Q: What surface does this nanobody cover on its target, a bacterial HsdM N-terminal domain?

Target: MSLNNIVKRLQDVMRNDAGINGDAQRIEQIVWILFLKIYDAKEQEWELENDEYHSILPNFLRWQNWAEDKKDGKAMTGDELLSFVNNELFPTLKNLPISADTPMNQRIIRAAFEDNNNYMKNGVLLRQVINIIDEIDFAHYQWATRLWRYL

Starting nanobody: QVQLQESGGGSVQAGGSLKLSCAASGRIGNIYSMGWFRQAPGQDREFVATILWTGNTNYADSVKGRFTISRDNAKNTGYLQMNSLKPEDTAVYYCAANIEDPDDPNRWVYYWGQGTQVTVSS

Predicted structure:
Amino acid sequence: MSLNNIVKRLQDVMRNDAGINGDAQRIEQIVWILFLKIYDAKEQEWELENDEYHSILPNFLRWQNWAEDKKDGKAMTGDELLSFVNNELFPTLKNLPISADTPMNQRIIRAAFEDNNNYMKNGVLLRQVINIIDEIDFAHYQWATRLWRYL
Amino acid sequence: QVQLQESGGGSVQAGGSLKLSCAASGRIGNIYSMGWFRQAPGQDREFVATILWTGNTNYADSVKGRFTISRDNAKNTGYLQMNSLKPEDTAVYYCAANIEDPDDPNRWVYYWGQGTQVTVSS
């Protein structure tokens, strides 16, 4: 899948959302969604490498559990998805506890979401954006590789 | 099957109070969130409030300071205390909950109640 095809598909979907008012908001929207996909893949790798590793996210906030469409008719969309993102996902990530004992991955997530916002107002369009981003093969993109190494 | 049942709706004069309840029944796994939405005739469904398993709460700006959401995990029940009610609060109020599939801890299902009418008269 070419990057130009992905960018065009994302732009086509997002232009119909009342909350997306330009390139900056579009980019910010893509970044937080992509971050959560990459982070969950990294946690899955850590879980395979270390039986004692436990995710710092509640299970229902992991990408694989809310964002991924498992093609069983149960993927969140519409008002349900929009409410989940705005009222469950973001408040939890923005309020992750930080203390001297807090692991680095938790600090990184807290910092990444302090200034991020969900700009999209339409949960059906948000579902489509998530599905398009979920198609991305991060092994082929340098910036995804840099994020992966940093984690 | 999991069912959400709202109760506590009704009619009240402006300035009055009501307390809504939402009881989850059936084969209940962990309830990670409970929330309330409302819909007035001819309008889109509007977020009202949600409470997470941590106790953290979020409210729509239109209800902050007047409404208080809470939950009783032992009873699998959420509550919405609505004070200082206004005519614009008139709507059908829907409970919603994000509940773990008891057969698959990596699966989440969002359930909705059937709604309860709240009417606030001038």
């Amino acid at each position: 899948m070419s990057l130009n095809n992905i960018v065009k598909r994302l732009q086509d979907v997002m232009r119909n959302d009342a909350g997306i008012n330009g390139d900056a908001q579009r980019i910010e929207q893509i970044v937080w969604i992509l971050f959560l996909k990459i982070y969950d893949a990294k946690e899955q790798e850590w879980e395979l490498e270390n039986d004692e590793y436990h995710s710092i996210l509640p299970n229902f906030l992991r990408w694989q559990n809310w964002a991924e469409d498992k093609k069983d008719g149960k993927a969140m969309t519409g008002d349900e998805l929009l409410s989940f993102v705005n009222n469950e996902l973001f408040p939890t990530l923005k309020n992750l506890p930080i203390s001297a004992d807090t692991p680095m991955n938790q600090r990184i997530i807290r910092a990444a979401f302090e200034d991020n916002n969900n700009y999209m107002k339409n949960g059906v369009l948000l579902r489509q954006v998530i599905n398009i981003i979920d198609e991305i093969d991060f092994a082929h993109y340098q910036w995804a590789t840099r994020l992966w190494r940093y984690l | 099957q999991v069912q959400l049942q709202e109760s506590g709706g009704g009619s009240v004069q402006a300035g009055g109070s009501l307390k809504l309840s939402c009881a989850a029944s059936g084969r209940i796994g962990n309830i990670y969130s409970m929330g309330w939405f409302r819909q007035a005739p001819g309008q889109d469904r509007e977020f009202v409030a949600t409470i997470l398993w941590t106790g953290n709460t979020n409210y729509a700006d239109s209800v902050k300071g007047r409404f208080t959401i809470s939950r009783d995990n032992a009873k699998n029940t959420g509550y919405l205390q609505m004070n200082s009610l206004k005519p614009e609060d008139t709507a059908v109020y829907y409970c919603a909950a994000n509940i773990e599939d008891p057969d698959d801890p990596n699966r989440w299902v969002y359930y909705w109640g059937q709604g309860t009418q709240v009417t606030v008269s001038s």

A: It covers a largely helical patch, including target F60, N65, E80, N87 and E88, plus a loop bearing K70, D72, K74 and M76. All structures and binding outcomes here are computed rather than measured.

Q: The starting nanobody is the first working design. True or false: N106->F in CDR3 is predicted to favor binding.

A: False; it is predicted to disfavor binding, so it is dropped. Binder N106 rests against target N65 and has a backbone hydrogen bond with target K70. The mutant cannot be placed reliably, and the old contacts do not explain why.

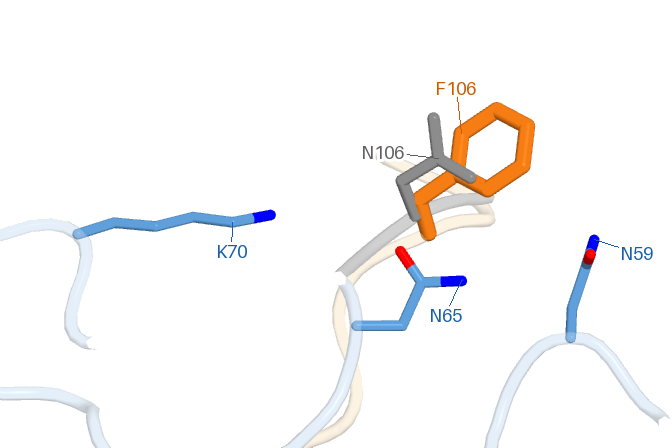
N106->F beside target N59, N65 and K70, with the old side chain gray, the new one orange and target residues blue. These views use one predicted model apiece and draw its polar contacts as dashes; the discussion ignores those that don't recur across predictions.

Q: Would T50->Q in CDR2 change predicted binding?

A: Yes, it weakens, and threonine stays. Binder T50 lies against target N87, whereas the mutant finds no dependable placement. Glutamine may be too long for this spot.

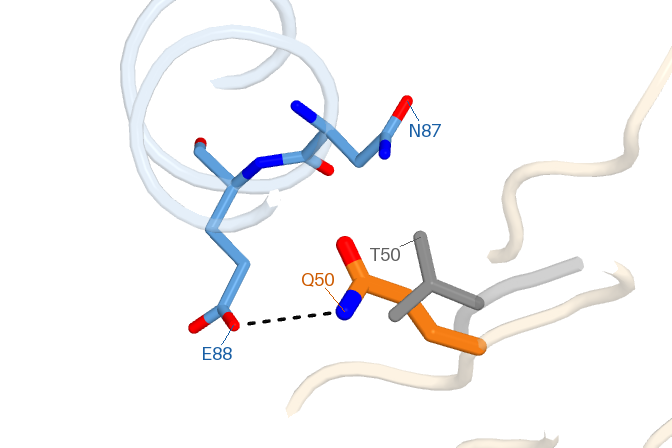
T50->Q beside target N87 and E88.

Q: Were the binder to carry S33->P in CDR1, how would it fare?

A: Likely worse than the working design, which stands. Binder S33 touches and hydrogen-bonds to target E88. The mutant's position is uncertain, plausibly because proline has no hydroxyl to offer that carboxylate.

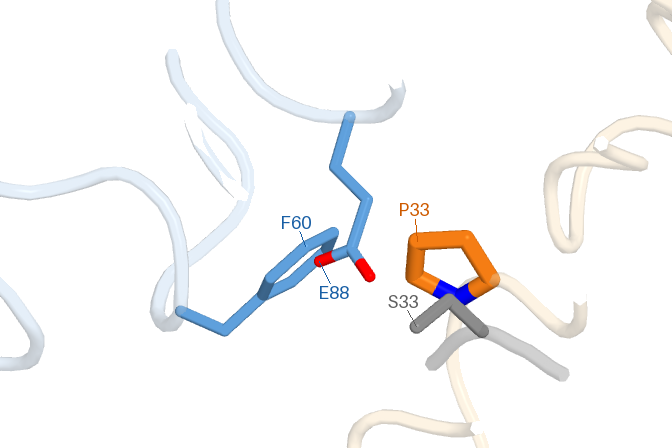
S33->P beside target F60 and E88.

Q: Will T54->N in CDR2 with Y110->R in CDR3 strengthen modelled binding?

A: No, it is predicted to weaken, and neither is kept. Binder T54 has no lasting contact, but Y110 lies against target M76 and E80 and hydrogen-bonds to E88. No reliable complex emerges. Losing the tyrosine may be responsible, though neither substitution is isolated.

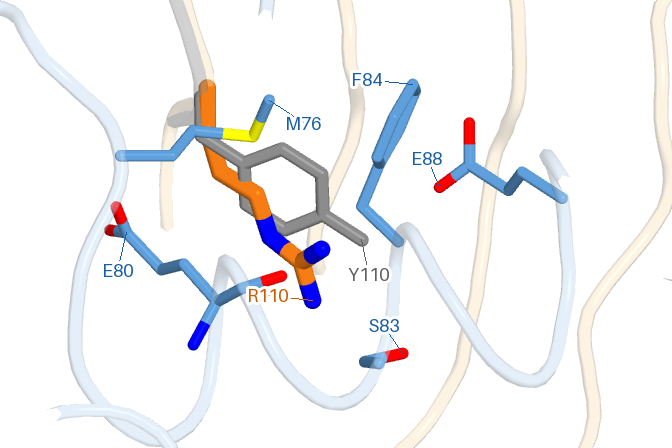
Y110->R laid onto the earlier design's pose, beside target M76, E80 and E88.

Q: Is the version with Y32->W in CDR1 and Y110->D a better predicted binder?

A: No, it is predicted to be poorer and is set aside. It enlarges the binder ring that meets target F60 and puts an acid near target E80 and E88. Charge repulsion is plausible, but the new contacts are uncertain.

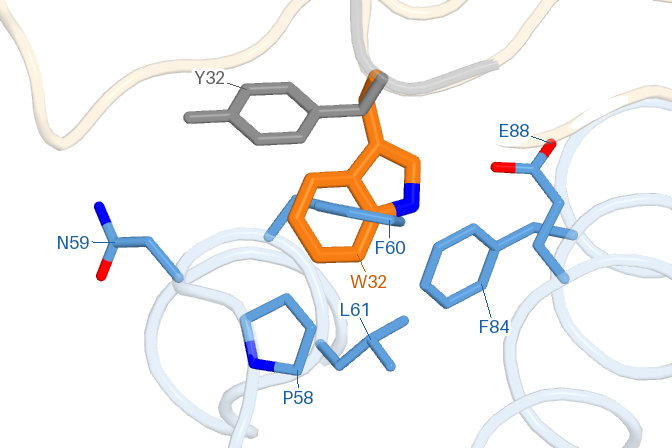
Y32->W laid onto the earlier design's pose, beside target F60, F84 and E88.

Q: Does combining Y32->F with the CDR3 substitutions P105->R and Y110->D gain or lose predicted affinity?

A: It loses predicted affinity, so none carries forward. Binder Y32 meets target F60, and binder P105 has a backbone hydrogen bond with target N59. This mutant also lacks a trustworthy placement, making the shared D110 a suspect without proving it.

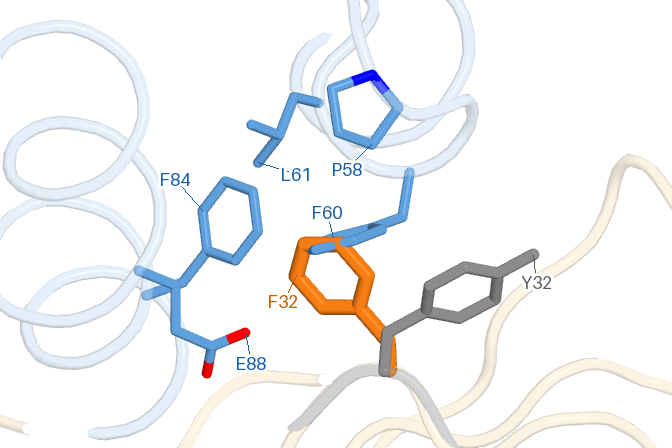
Y32->F laid onto the earlier design's pose, beside target F60, F84 and E88.

Q: True or false: V109->Y in CDR3 is predicted to favor binding.

A: True, and it joins the working design. Binder V109 only grazes target K74, while tyrosine packs against it, perhaps laying its ring along the lysine's hydrocarbon stem. The improvement comes despite losing the bond between binder P105 and target N59.

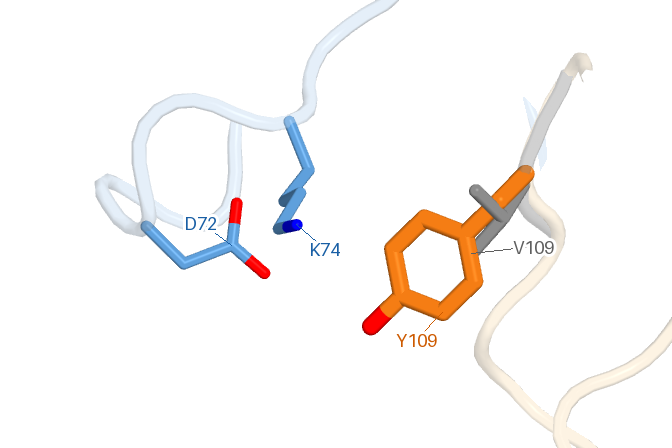
V109->Y beside target D72 and K74.

Q: Would S33->F, N58->Q and R107->G, one in each CDR, change predicted binding?

A: Yes, it becomes far weaker, and all are discarded. Binder S33 and N58 hydrogen-bond to target E88 and N87 respectively, and binder R107 forms a salt bridge with target D72. Disturbing these polar links together may explain why no convincing complex forms.

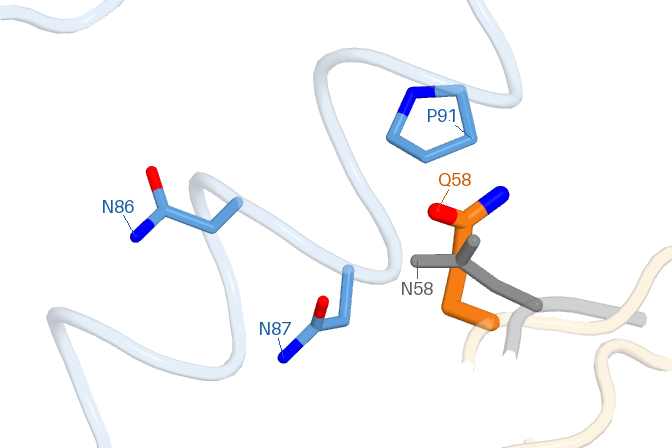
N58->Q beside target N86, N87 and P91.

Q: Were the binder to carry Y32->T, how would it fare?

A: Far better, by prediction, and this becomes the working design. Threonine keeps the contact with target F60. Elsewhere, binder P105 regains its backbone bond with target N59, binder N106 hydrogen-bonds to that same residue, and binder R107 meets target K70. A smaller side chain may let CDR3 settle closer.

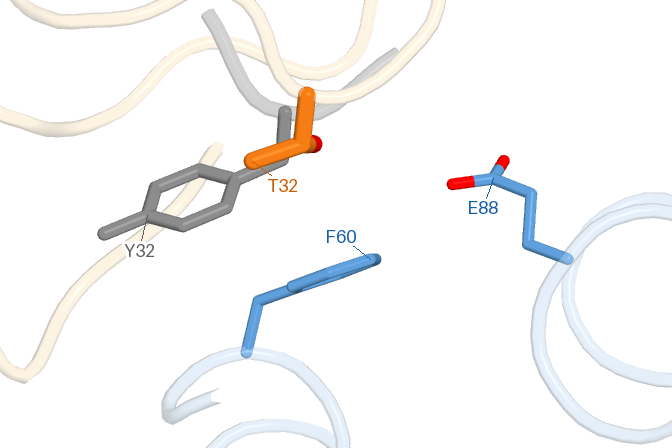
Y32->T beside target F60 and E88.

Q: Will T50->N with N56->I, both in CDR2, strengthen modelled binding?

A: Yes, it is predicted to strengthen, and both are kept. Binder N50 trades packing on target N87 for a hydrogen bond to its backbone. Binder I56 reaches target P91 and N95, where asparagine has no stable contact. Binder T32 and N58 gain hydrogen bonds to target E88 and the N87 backbone respectively, while binder R107 leaves target K70. Both the short amide and the added nonpolar surface could contribute.

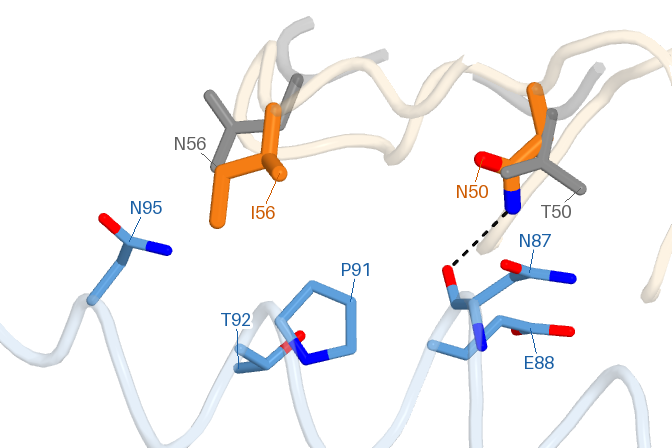
N56->I and T50->N beside target N87, P91 and N95.

Q: On this working design, is the S33->P version a better predicted binder?

A: No, it is predicted to be far poorer, so serine stays. Binder S33 still bonds to target E88, and the proline mutant again has no clear placement. The intervening substitutions apparently cannot compensate.

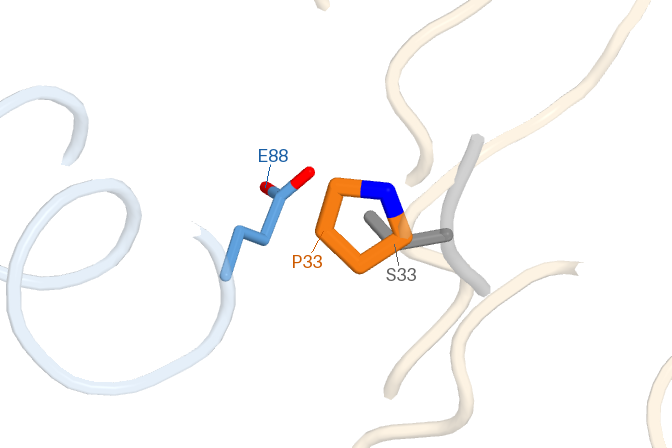
S33->P laid onto the earlier design's pose, beside target E88.

Q: Does T32->I, with N98->V and W108->P in CDR3, gain or lose predicted affinity?

A: It gains predicted affinity, and all three carry forward. Binder positions 32 and 98 give up hydrogen bonds to target E88, but isoleucine still meets target F60 and valine reaches target F84. Tryptophan's contacts with target N59, F60 and N65 give way to proline's with F60, W66 and F84. Compact nonpolar side chains seem to suit this aromatic patch, though none earns separate credit.

Binder N50 also bonds to target E88, while binder W53 and E100 reach target T92 and F60 respectively. Binder P105, N106 and Y110 lose their respective contacts with target N59, N65 and F84.

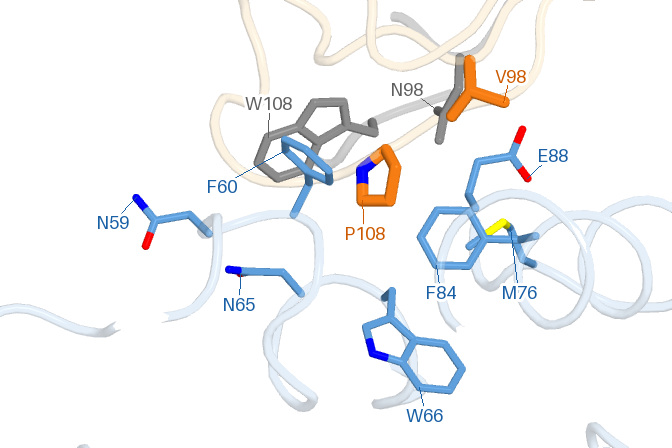
W108->P and N98->V beside target F60, W66, F84 and E88.

Q: True or false: N50->H and L52->H in CDR2, with R107->L, are predicted to favor binding.

A: False; they are predicted to disfavor it and are dropped. Binder H50 keeps the bond to target E88 but loses that to the N87 backbone. Binder H52 swaps packing on target E88 for bonds to its backbone and to T92, also touching P91. Binder L107 meets target N65 instead of K70 and D72. The lost salt bridge, and framework F37 and F47 parting from target S83 and N87, may outweigh the new contacts.

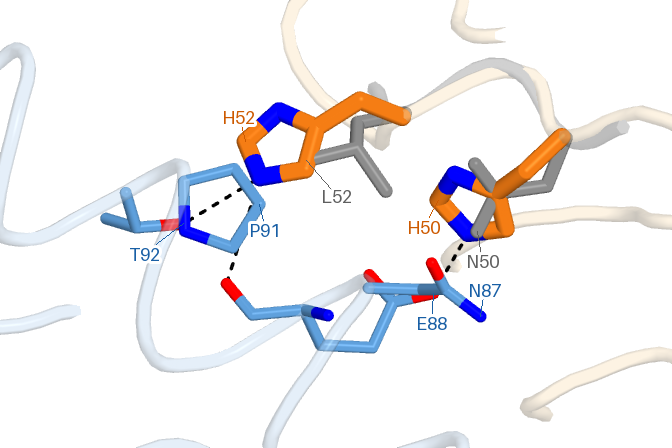
L52->H and N50->H beside target N87, E88, P91 and T92.

Q: Would L52->I change predicted binding?

A: No, it is essentially the same, so leucine remains. Both isomers rest against target E88 and presumably supply similar nonpolar surface.

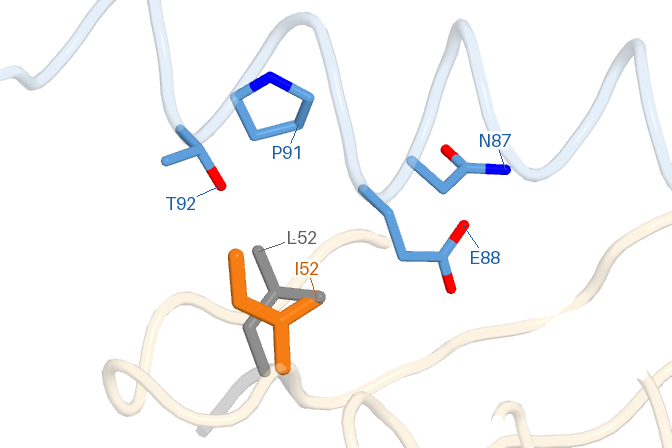
L52->I beside target N87, E88, P91 and T92.

Q: Were the binder to carry Y110->K, how would it fare?

A: Likely far worse, so tyrosine stays. Binder Y110 packs against target M76 and E80 and now hydrogen-bonds to S83 and E88. The lysine mutant has no reliable fit, suggesting that a complementary charge cannot replace the ring and hydroxyl.

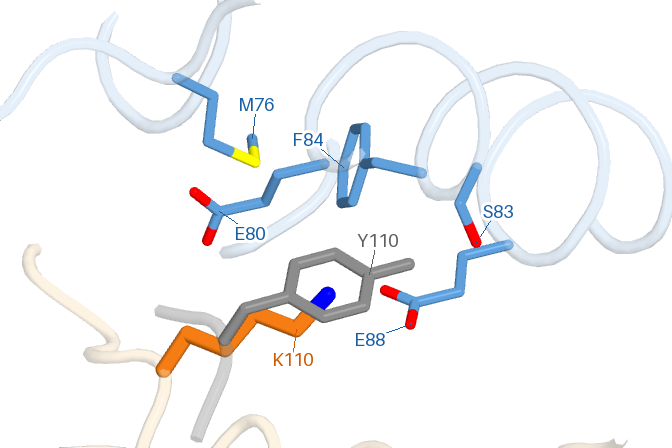
Y110->K beside target M76, E80, S83 and E88.

Q: Will S33->R strengthen modelled binding?

A: No, it is predicted to weaken greatly, and serine is retained. Arginine could in principle pair with target E88, yet the mutant's placement is unresolved. Serine's close hydrogen bond probably occupies a space too tight for it.

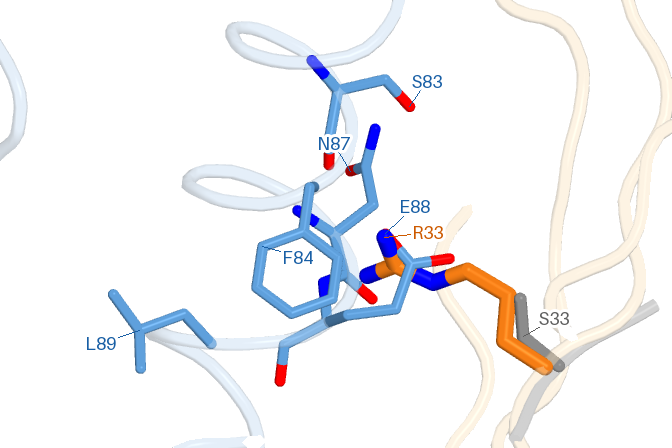
S33->R laid onto the earlier design's pose, beside target F84, N87 and E88.

Q: Is the N106->Y version a better predicted binder?

A: No, they are predicted to be on par, and asparagine stays. Tyrosine loses the hydrogen bond to target N59 but still touches it and adds target N65, apparently an even trade. A ring can therefore fit here, at least in this design.

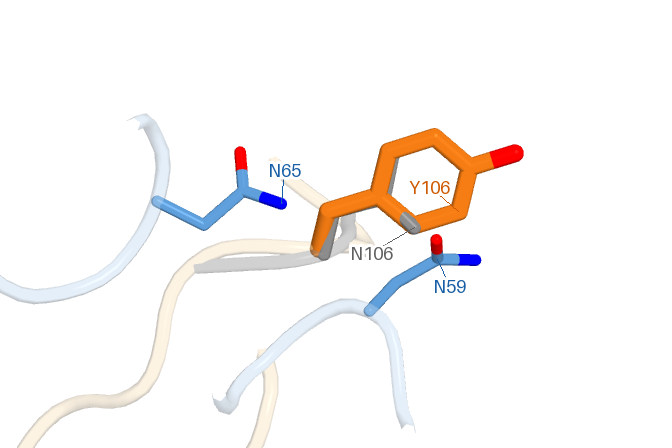
N106->Y beside target N59 and N65.

Q: Does N30->H in CDR1, with P108->G and Y110->N, gain or lose predicted affinity?

A: It loses a great deal in the prediction and is discarded. Binder position 30 loses its faint touch on target F60. Glycine merely brushes target M76 and F84, where proline covers the aromatic patch, and binder N110 holds no lasting contact. Binder Y109 shifts onto target F84 and E88, binder S33, L52 and I56 lose packing, and binder D44 nears the like-charged target D79. Stripping these CDR3 side chains may unseat the whole interface.

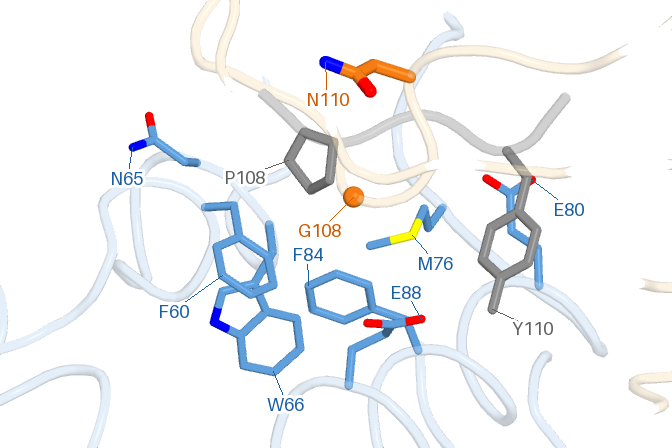
P108->G and Y110->N beside target F60, W66, M76, F84 and E88.

Q: Which design comes out best overall?

A: The one carrying Y32->I, T50->N, N56->I, N98->V, W108->P and V109->Y. It is predicted to bind far better than the start, with a confidently modelled interface.

Final nanobody: QVQLQESGGGSVQAGGSLKLSCAASGRIGNIISMGWFRQAPGQDREFVANILWTGITNYADSVKGRFTISRDNAKNTGYLQMNSLKPEDTAVYYCAAVIEDPDDPNRPYYYWGQGTQVTVSS

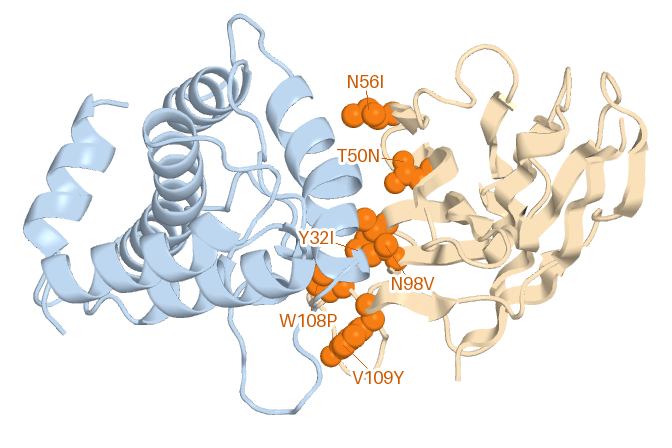
The final complex, with the target pale blue, the binder pale orange and side chains that differ from the start as orange spheres.

Q: What does this target want from a binder?

A: The predictions favor neutral hydrogen-bond donors around target E88, above all the binder's small S33 and aromatic Y110, with N50 also reaching the target N87 backbone. Over target F60, W66 and F84, they favor compact nonpolar side chains, here binder I32, V98 and P108 as a group. At the edges, the favored design sets binder I56 on target P91, binder Y109 on target K74 and binder R107 against target D72.

Binder position 52 tolerates isoleucine, and 106 tolerates tyrosine. The predictions argue against a large ring at binder position 32, glutamine at 50, proline or bulk at 33, and trading Y110 for a charged residue, even a positive one facing this acidic surface.